Biochemist: The target is an SHSP domain-containing protein from Streptomyces, possibly just one domain of it, and the binder is a 67-residue minibinder.

Target sequence: MLARTGASGDLDRLTRQLARAAAPAGTVIPADAWRDDEAIYVEFDLPGMDRSSIELTVERDTLTLSAERPSSIPAQARALLAERPTGRFTRHLTMSDALDTEAAEAAYDNGVLTLRIPLAAHAKPRKIAISGGGPKQLTS

Starting binder sequence: SEALRQELEDFEMQMGFLLSYQKDVMTMLREKGADPKIVAESEGLTRQMNAIMYKYQGELKEELANQ

Predicted starting complex, target first:
């Protein structure tokens, strides 16, 4: 939660500026992300993608999503309206290094790709056992 | 100080998402051969984003260090 006054206002302004900057670039895959004490969750809007074309990879702190939506318009047809973006779509998300990306789980259903990435084990509290041989006694 | 530490982590994550989004926009603009003026304006946005990140990241880290 961004409870600090200045940060919230600046982030809102950046979001609007990003939307304007993206218009001439084309379609960026929309996403929502949130967290709890166990994991980060991401949902991507990927309507009509070829399921077998969906690739998720992680390199360093960056998740890369790639997917393809083929055109449904036959080559011999005369297009009357063609607003749906087609081809290959790529999106990058820079993420925290506190995530266990090898335990990530993803599912694609109803045109939404959902992703759950657990926190890394080393980011969770651990109790370190103290042992002293047979009986658990600290002697020196 | 736990709430403040969480606020910093959330801010850093949000900025990471925005910066990577902007990088994707820049890549798409260059691939389409966009007007150099449009590209330059978009690069200016990236600089604004980095400045905002350093400002609030610094403020939060300093506040956290004072606790």
């Amino acid at each position: 939660m961004l409870a600090r006054t200045g940060a919230s206002g600046d982030l809102d302004r950046l979001t609007r500026q990003l939307a304007r900057a993206a218009a001439p670039a084309g379609t960026v895959i929309p996403a929502d992300a949130w967290r709890d004490d166990e994991a980060i969750y991401v949902e991507f809007d990927l309507p009509g993608m070829d399921r077998s074309s969906i690739e998720l990879t992680v390199e360093r702190d960056t998740l890369t999503l790639s997917a393809e939506r083929p055109s449904s318009i036959p080559a011999q047809a005369r297009a009357l309206l063609a607003e749906r973006p087609t081809g290959r779509f790529t999106r990058h998300l820079t993420m925290s290094d506190a995530l266990d990306t090898e335990a990530a789980e993803a599912a694609y259903d109803n045109g939404v790709l959902t992703l759950r990435i657990p926190l890394a084990a080393h980011a969770k509290p651990r109790k370190i056992a103290i042992s002293g041989g047979g009986p658990k006694q600290l002697t020196s | 100080s736990e709430a403040l530490r969480q606020e910093l982590e959330d801010f850093e994550m949000q900025m990471g998402f925005l910066l990577s989004y902007q990088k994707d926009v820049m890549t798409m603009l260059r691939e389409k051969g966009a007007d150099p003026k449009i590209v330059a304006e978009s690069e200016g946005l990236t600089r604004q984003m980095n400045a905002i990140m350093y400002k609030y990241q610094g403020e939060l880290k300093e506040e956290l260090a004072n606790q």

How does the starting design sit?

Structural biologist: It presents two helices. On the first, F17, S20 and D24 lie along the target strand carrying R91 to T94, E9 and D10 form salt bridges with target R35, and M28 meets the target's A25 to T27. On the second, L45, M49 and I52 cover a helical stretch of the target that includes L14 and L18. All the structures and effects we discuss are computed, and none has been confirmed by experiment. Each round is compared with the reference, the best design up to that point.

Biochemist: What does the binder mutation E63Y do?

Structural biologist: It is predicted to leave binding essentially unchanged. Near the end of the second helix, neither glutamate nor tyrosine keeps a lasting contact with the target, so the ring seems to have little to work with. The starting design remains the reference.

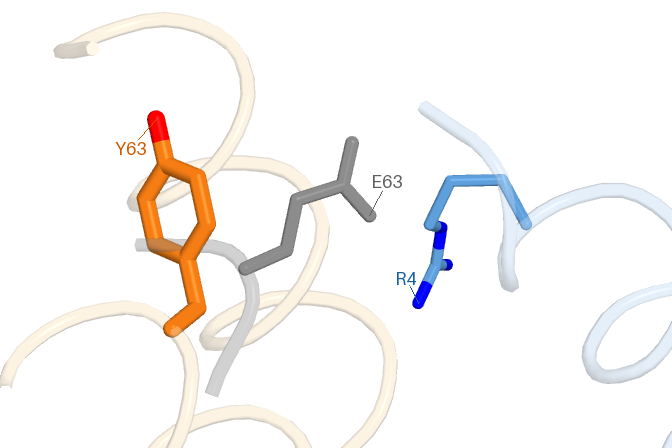
E63Y is shown near target R4, with the old side chain in gray, the new one in orange and target residues in blue. These views use one predicted model apiece and draw its polar contacts as dashes; some don't hold up in repeat predictions, and the text doesn't count them.

Biochemist: And L45M, in the second helix?

Structural biologist: L45M is predicted to improve binding and becomes the reference. Both side chains rest against target Q17 and L18, but contacts shift around them: binder V25 reaches target L18, and binder Y21 trades target A22 and R91 for T15. Flexible, unbranched methionine may let the helices settle differently.

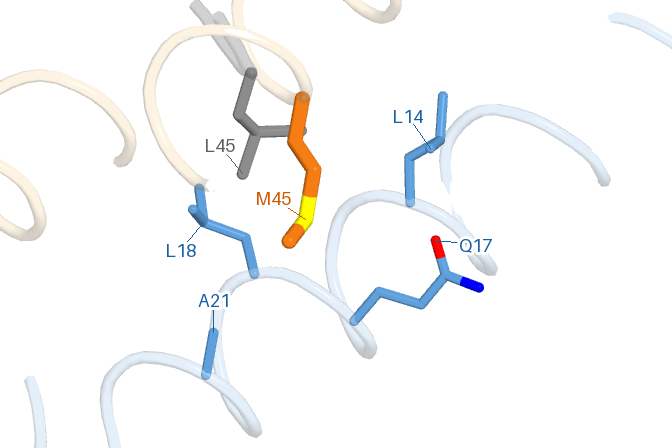
L45M is shown with target L14, Q17, L18 and A21.

Biochemist: What about F11H, in the first helix?

Structural biologist: It outperforms the reference in silico and is carried forward. Phenylalanine lies against target L11, which the smaller, more polar histidine only grazes. Elsewhere, binder M13 loses target M95, S96 and L99, while binder S20 and Y21 gain contacts with the target strand and D24 forms a salt bridge with target R91. The benefit may come from that reseating.

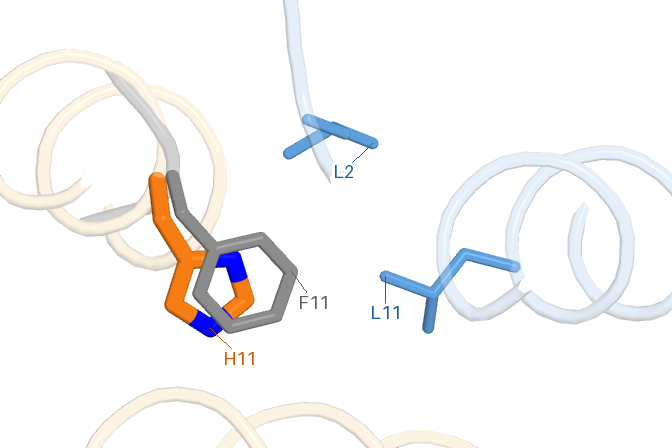
F11H is shown with target L2 and L11.

Biochemist: How does the charge reversal E41K fare?

Structural biologist: Affinity is expected to stay about the same, so the reference stands. This second-helix glutamate merely brushes target A21, and lysine leans on it more fully. Alanine offers neither charge a partner, which may explain the indifference.

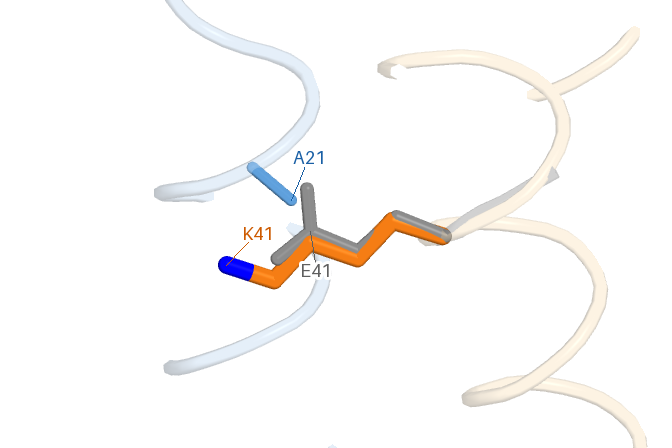
E41K is shown with target A21.

Biochemist: What happens with E9R/L18S?

Structural biologist: The pair performs on a par with the reference in silico and is not kept. In the first helix, arginine gives up the E9 salt bridge with target R35, and serine scarcely reaches target L11, which the leucine covers. The bridge from binder D24 to target R91 also disappears. The contacts don't explain why these losses are tolerated.

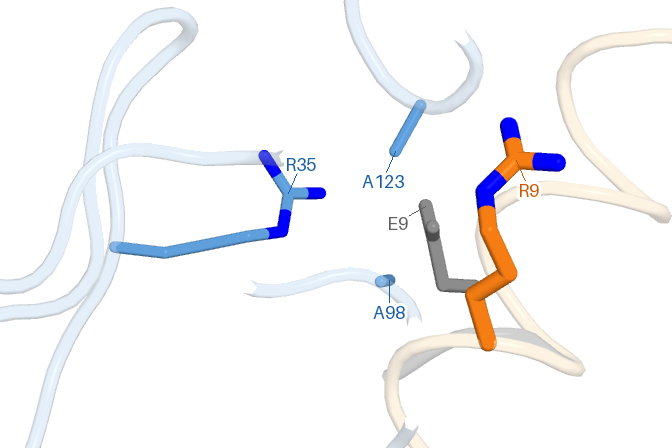
E9R is shown with target R35, A98 and A123.

Biochemist: And M13Q?

Structural biologist: No real change in binding is predicted, and methionine stays. Glutamine keeps this first-helix position against target I40, adds target M95, and hydrogen-bonds to target S96 and the backbones of T94 and S96. Meanwhile, binder E9 loses its salt bridge. Polar groups must shed water to pair up, so new hydrogen bonds need not bring a net gain.

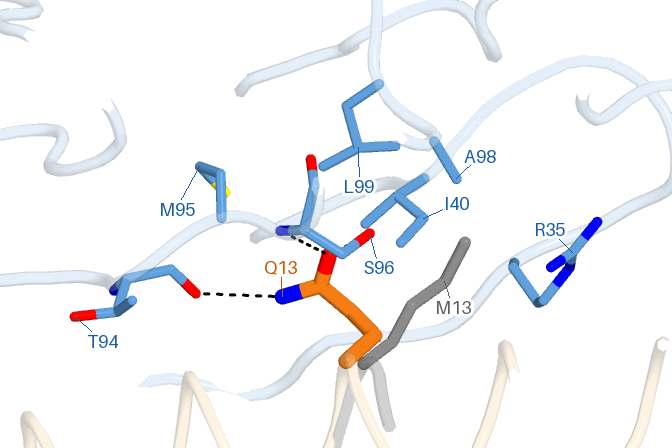
M13Q is shown with target R35, I40, T94, M95, S96, A98 and L99.

Biochemist: What does Y56R do in the second helix?

Structural biologist: It matches the reference in silico and is set aside. Tyrosine and arginine both lie against target A7. Arginine's long hydrocarbon stem can plausibly cover an alanine as well as a ring does.

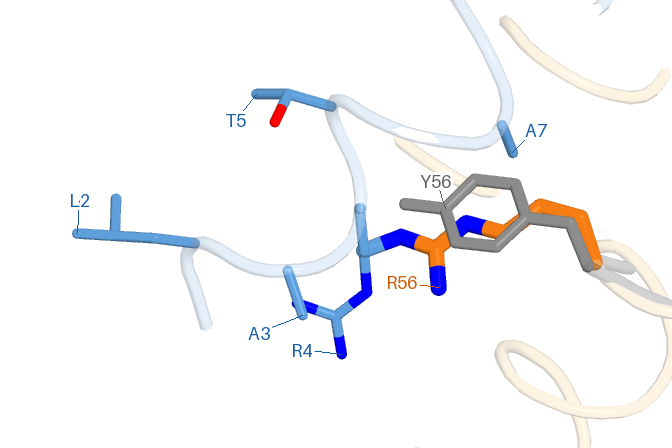
Y56R is shown with target L2, A3, R4, T5 and A7.

Biochemist: How about M53H, a turn earlier?

Structural biologist: M53H is expected to reduce affinity, so the reference keeps methionine. Both residues touch target L11, so the difference probably lies in the quality of that contact. A pliable, nonpolar chain should suit a leucine surface better than a rigid, polar ring.

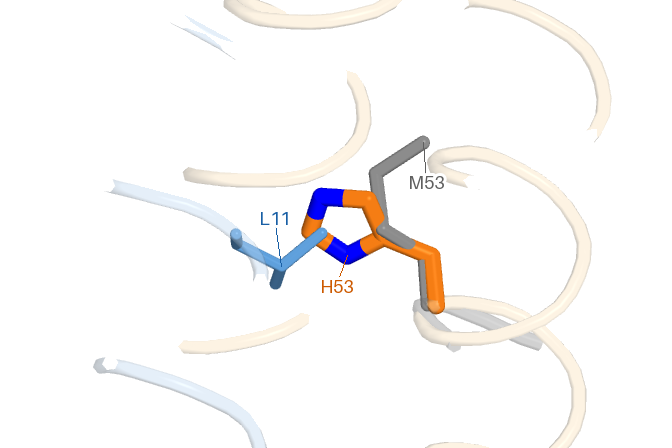
M53H is shown with target L11.

Biochemist: What comes of E9D/E63M?

Structural biologist: Predicted binding is much as before, and neither mutation is kept. The shorter aspartate loses the salt bridge to target R35. Methionine loses the one that E63 makes with target R4 in the current reference, though binder E7 now touches that arginine. These peripheral charge pairs appear dispensable.

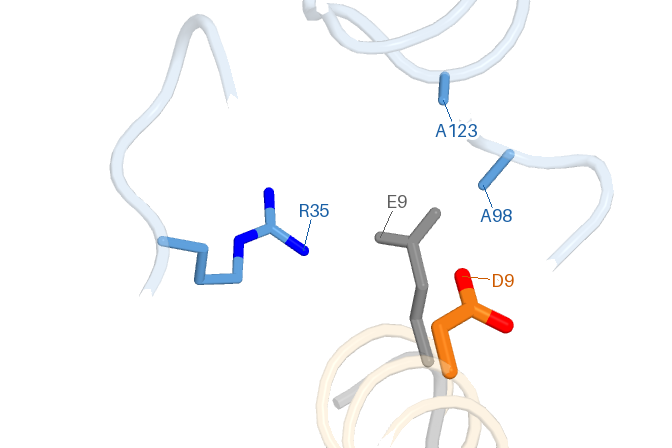
E9D is shown with target R35, A98 and A123.

Biochemist: And M28F, late in the first helix?

Structural biologist: It is predicted to impair binding severely and is dropped. Phenylalanine meets the same target residues as methionine, A25 and G26, but binder S20 loses its side-on contact with target T94, and binder Y56 leaves target A7. A stiff, bulky ring may fit poorly where the target's helix gives way to a loop, disturbing distant contacts.

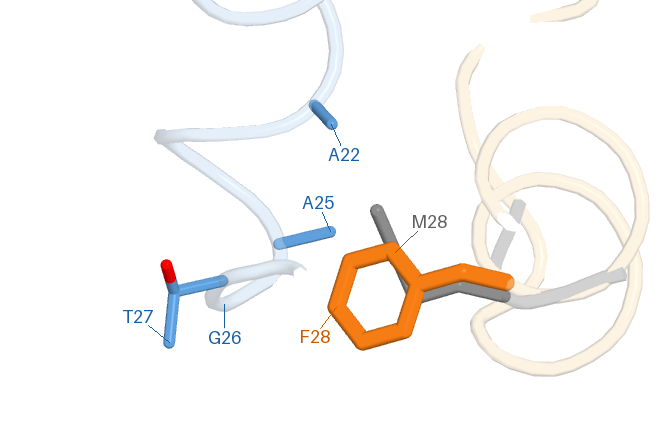
M28F is shown with target A22, A25, G26 and T27.

Biochemist: What does H11Q do?

Structural biologist: It underperforms by a wide margin in silico, so histidine stays. Glutamine exchanges a faint contact with target L11 for faint ones with target A3 and T5. Binder S20 and Y21 lose the strand contacts that arrive with histidine. Since histidine beats both phenylalanine and glutamine, a compact polar ring may matter, though such light contacts cannot establish why.

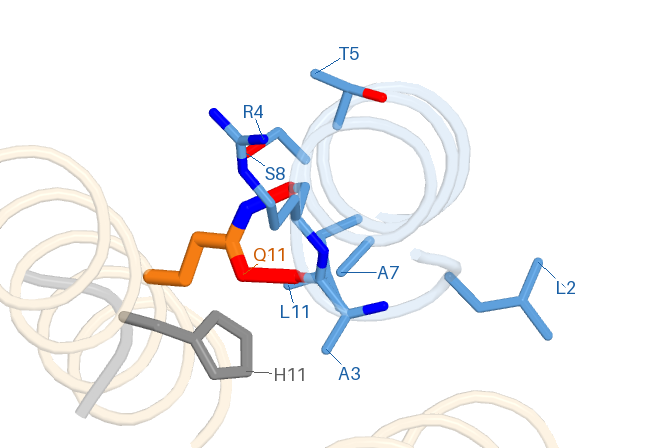
H11Q is shown with target L2, A3, R4, T5, A7, S8 and L11.

Biochemist: How does D10F turn out?

Structural biologist: Expected affinity hardly moves, and the reference is unchanged. The first-helix aspartate's salt bridge with target R35 gives way to a ring lying against that arginine. Aromatic rings can associate favorably with arginine, so one interaction may substitute for the other.

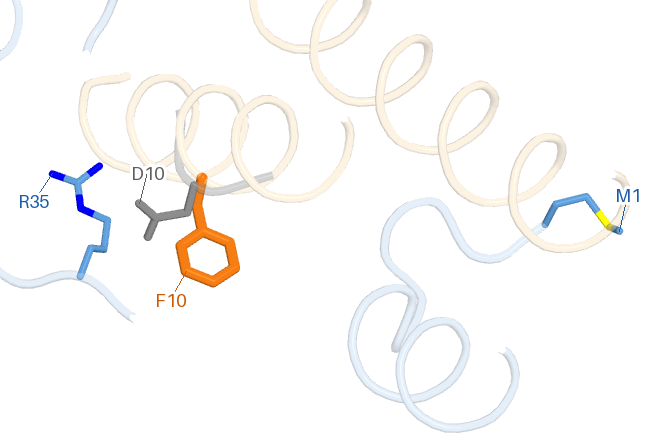
D10F is shown with target M1 and R35.

Biochemist: What about G16S/M28F?

Structural biologist: Together they are expected to reduce affinity sharply, and both are discarded. Serine makes fuller contact with target T94 than glycine does, and phenylalanine extends to target T27 and V28, yet binder S20 loses its side-on contacts with target H92 and T94. M28F alone does similar damage, making it the likely cause. The serine's own effect is unknown.

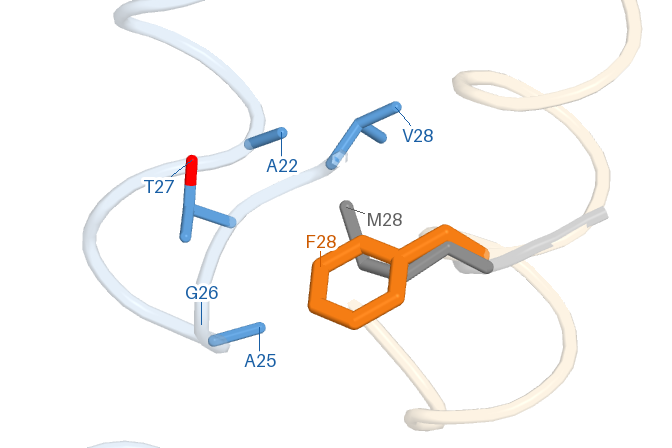
M28F is shown with target A22, A25, G26, T27 and V28.

Biochemist: And E9Y?

Structural biologist: It is level with the reference in silico and is not adopted. Tyrosine replaces the salt bridge with contacts to target R35 and A98, while binder Q6 hydrogen-bonds to R35. That arginine seems to accept several kinds of neighbor.

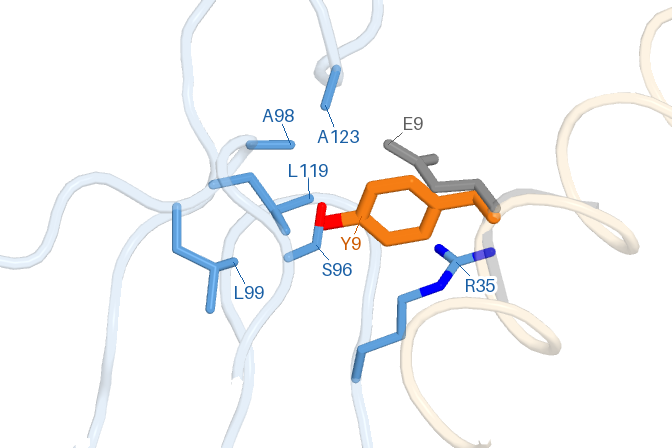
E9Y is shown with target R35, S96, A98, L99, L119 and A123.

Biochemist: What does E9Q do at the same position?

Structural biologist: Its predicted effect on binding is negligible, so glutamate stays. Glutamine hydrogen-bonds to target R35 and the backbone of A123, and touches target A98. Designs with acidic, basic, aromatic and amide residues here all come out alike, suggesting that the position contributes little.

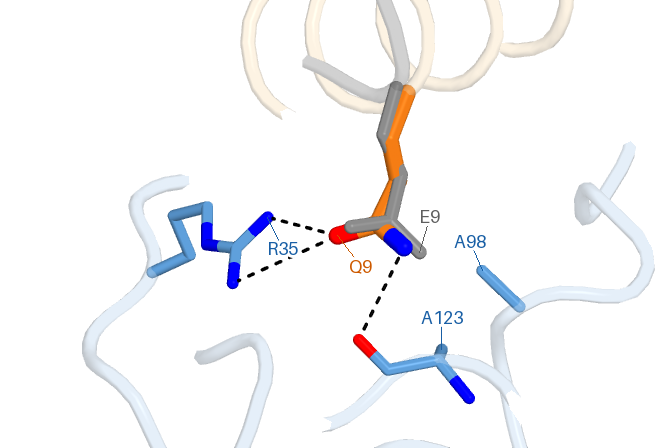
E9Q is shown with target R35, A98 and A123.

Biochemist: How does M45L/T46I compare?

Structural biologist: This pair is expected to enhance affinity and becomes the reference. The restored leucine keeps target Q17 and L18 but gives up A21. Isoleucine, like threonine, touches target L18, and swapping a hydroxyl for hydrocarbon should suit that leucine. Binder M28 also gains target V28. Since L45M helps earlier, isoleucine is a tempting explanation, but it is never tested alone and the credit belongs to the pair.

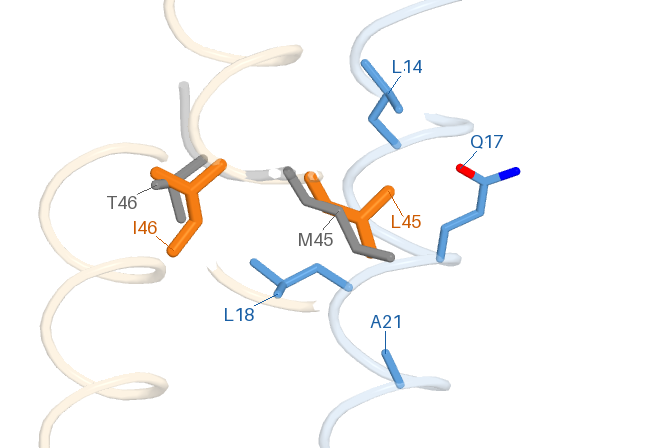
M45L/T46I is shown with target L14, Q17, L18 and A21.

Biochemist: And D24N, in the first helix?

Structural biologist: D24N is predicted to impair binding greatly, and aspartate stays. Asparagine retains the hydrogen bond to the backbone of target H92 but loses the one to its side chain, along with the salt bridge to target R91. Binder S20 also loses its hold on H92. The salt bridge vanishes without penalty under E9R/L18S, so the damage probably reflects disruption of the wider network around the carboxylate.

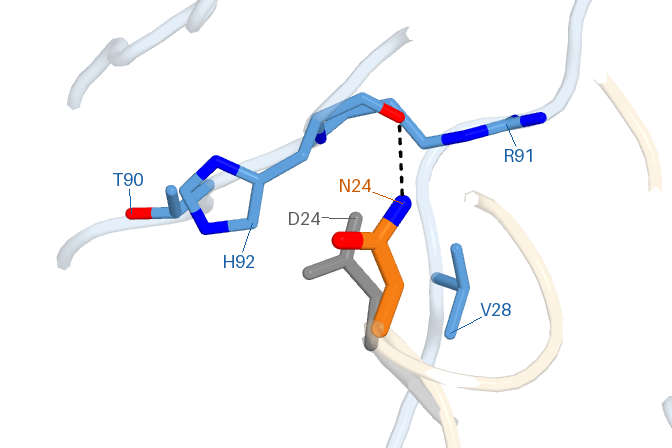
D24N is shown with target V28, T90, R91 and H92.

Biochemist: Which design is best overall?

Structural biologist: The one carrying F11H/T46I, with position 45 back at leucine. It far outperforms the starting design in silico, and its interface is predicted with confidence.

Final binder sequence: SEALRQELEDHEMQMGFLLSYQKDVMTMLREKGADPKIVAESEGLIRQMNAIMYKYQGELKEELANQ

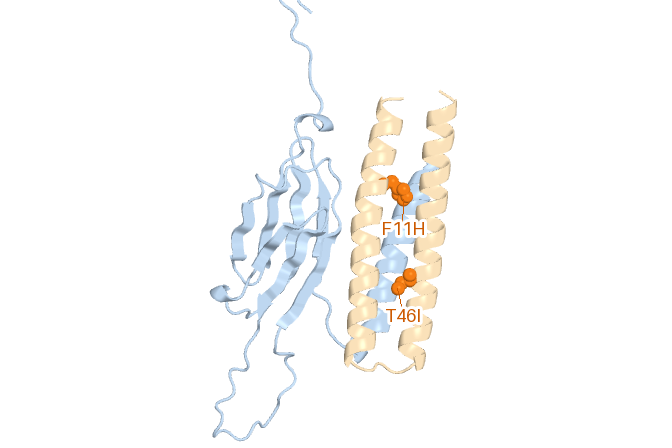
The final complex is shown with the target in pale blue, the binder in pale orange and the side chains that differ from the start as orange spheres.

Biochemist: So what does this target want from a binder?

Structural biologist: The predictions favor polar recognition of its strand beside nonpolar coverage of its helix. Binder D24 supplies a carboxylate for target R91 and H92. Binder S20 hydrogen-bonds to the strand's backbone, flanked by aromatic F17 and Y21, although those three are never varied. Nonpolar binder residues L45, I46, M49, I52 and M53 cover target L11, L14 and L18. Flexible methionine is preferred at binder position 28, and histidine at 11.

The substitutions to avoid are asparagine at 24, phenylalanine at 28, glutamine at 11 and histidine at 53. Binder positions 9, 10, 13, 41, 56 and 63 tolerate the changes tried, and adding contacts there brings no predicted gain.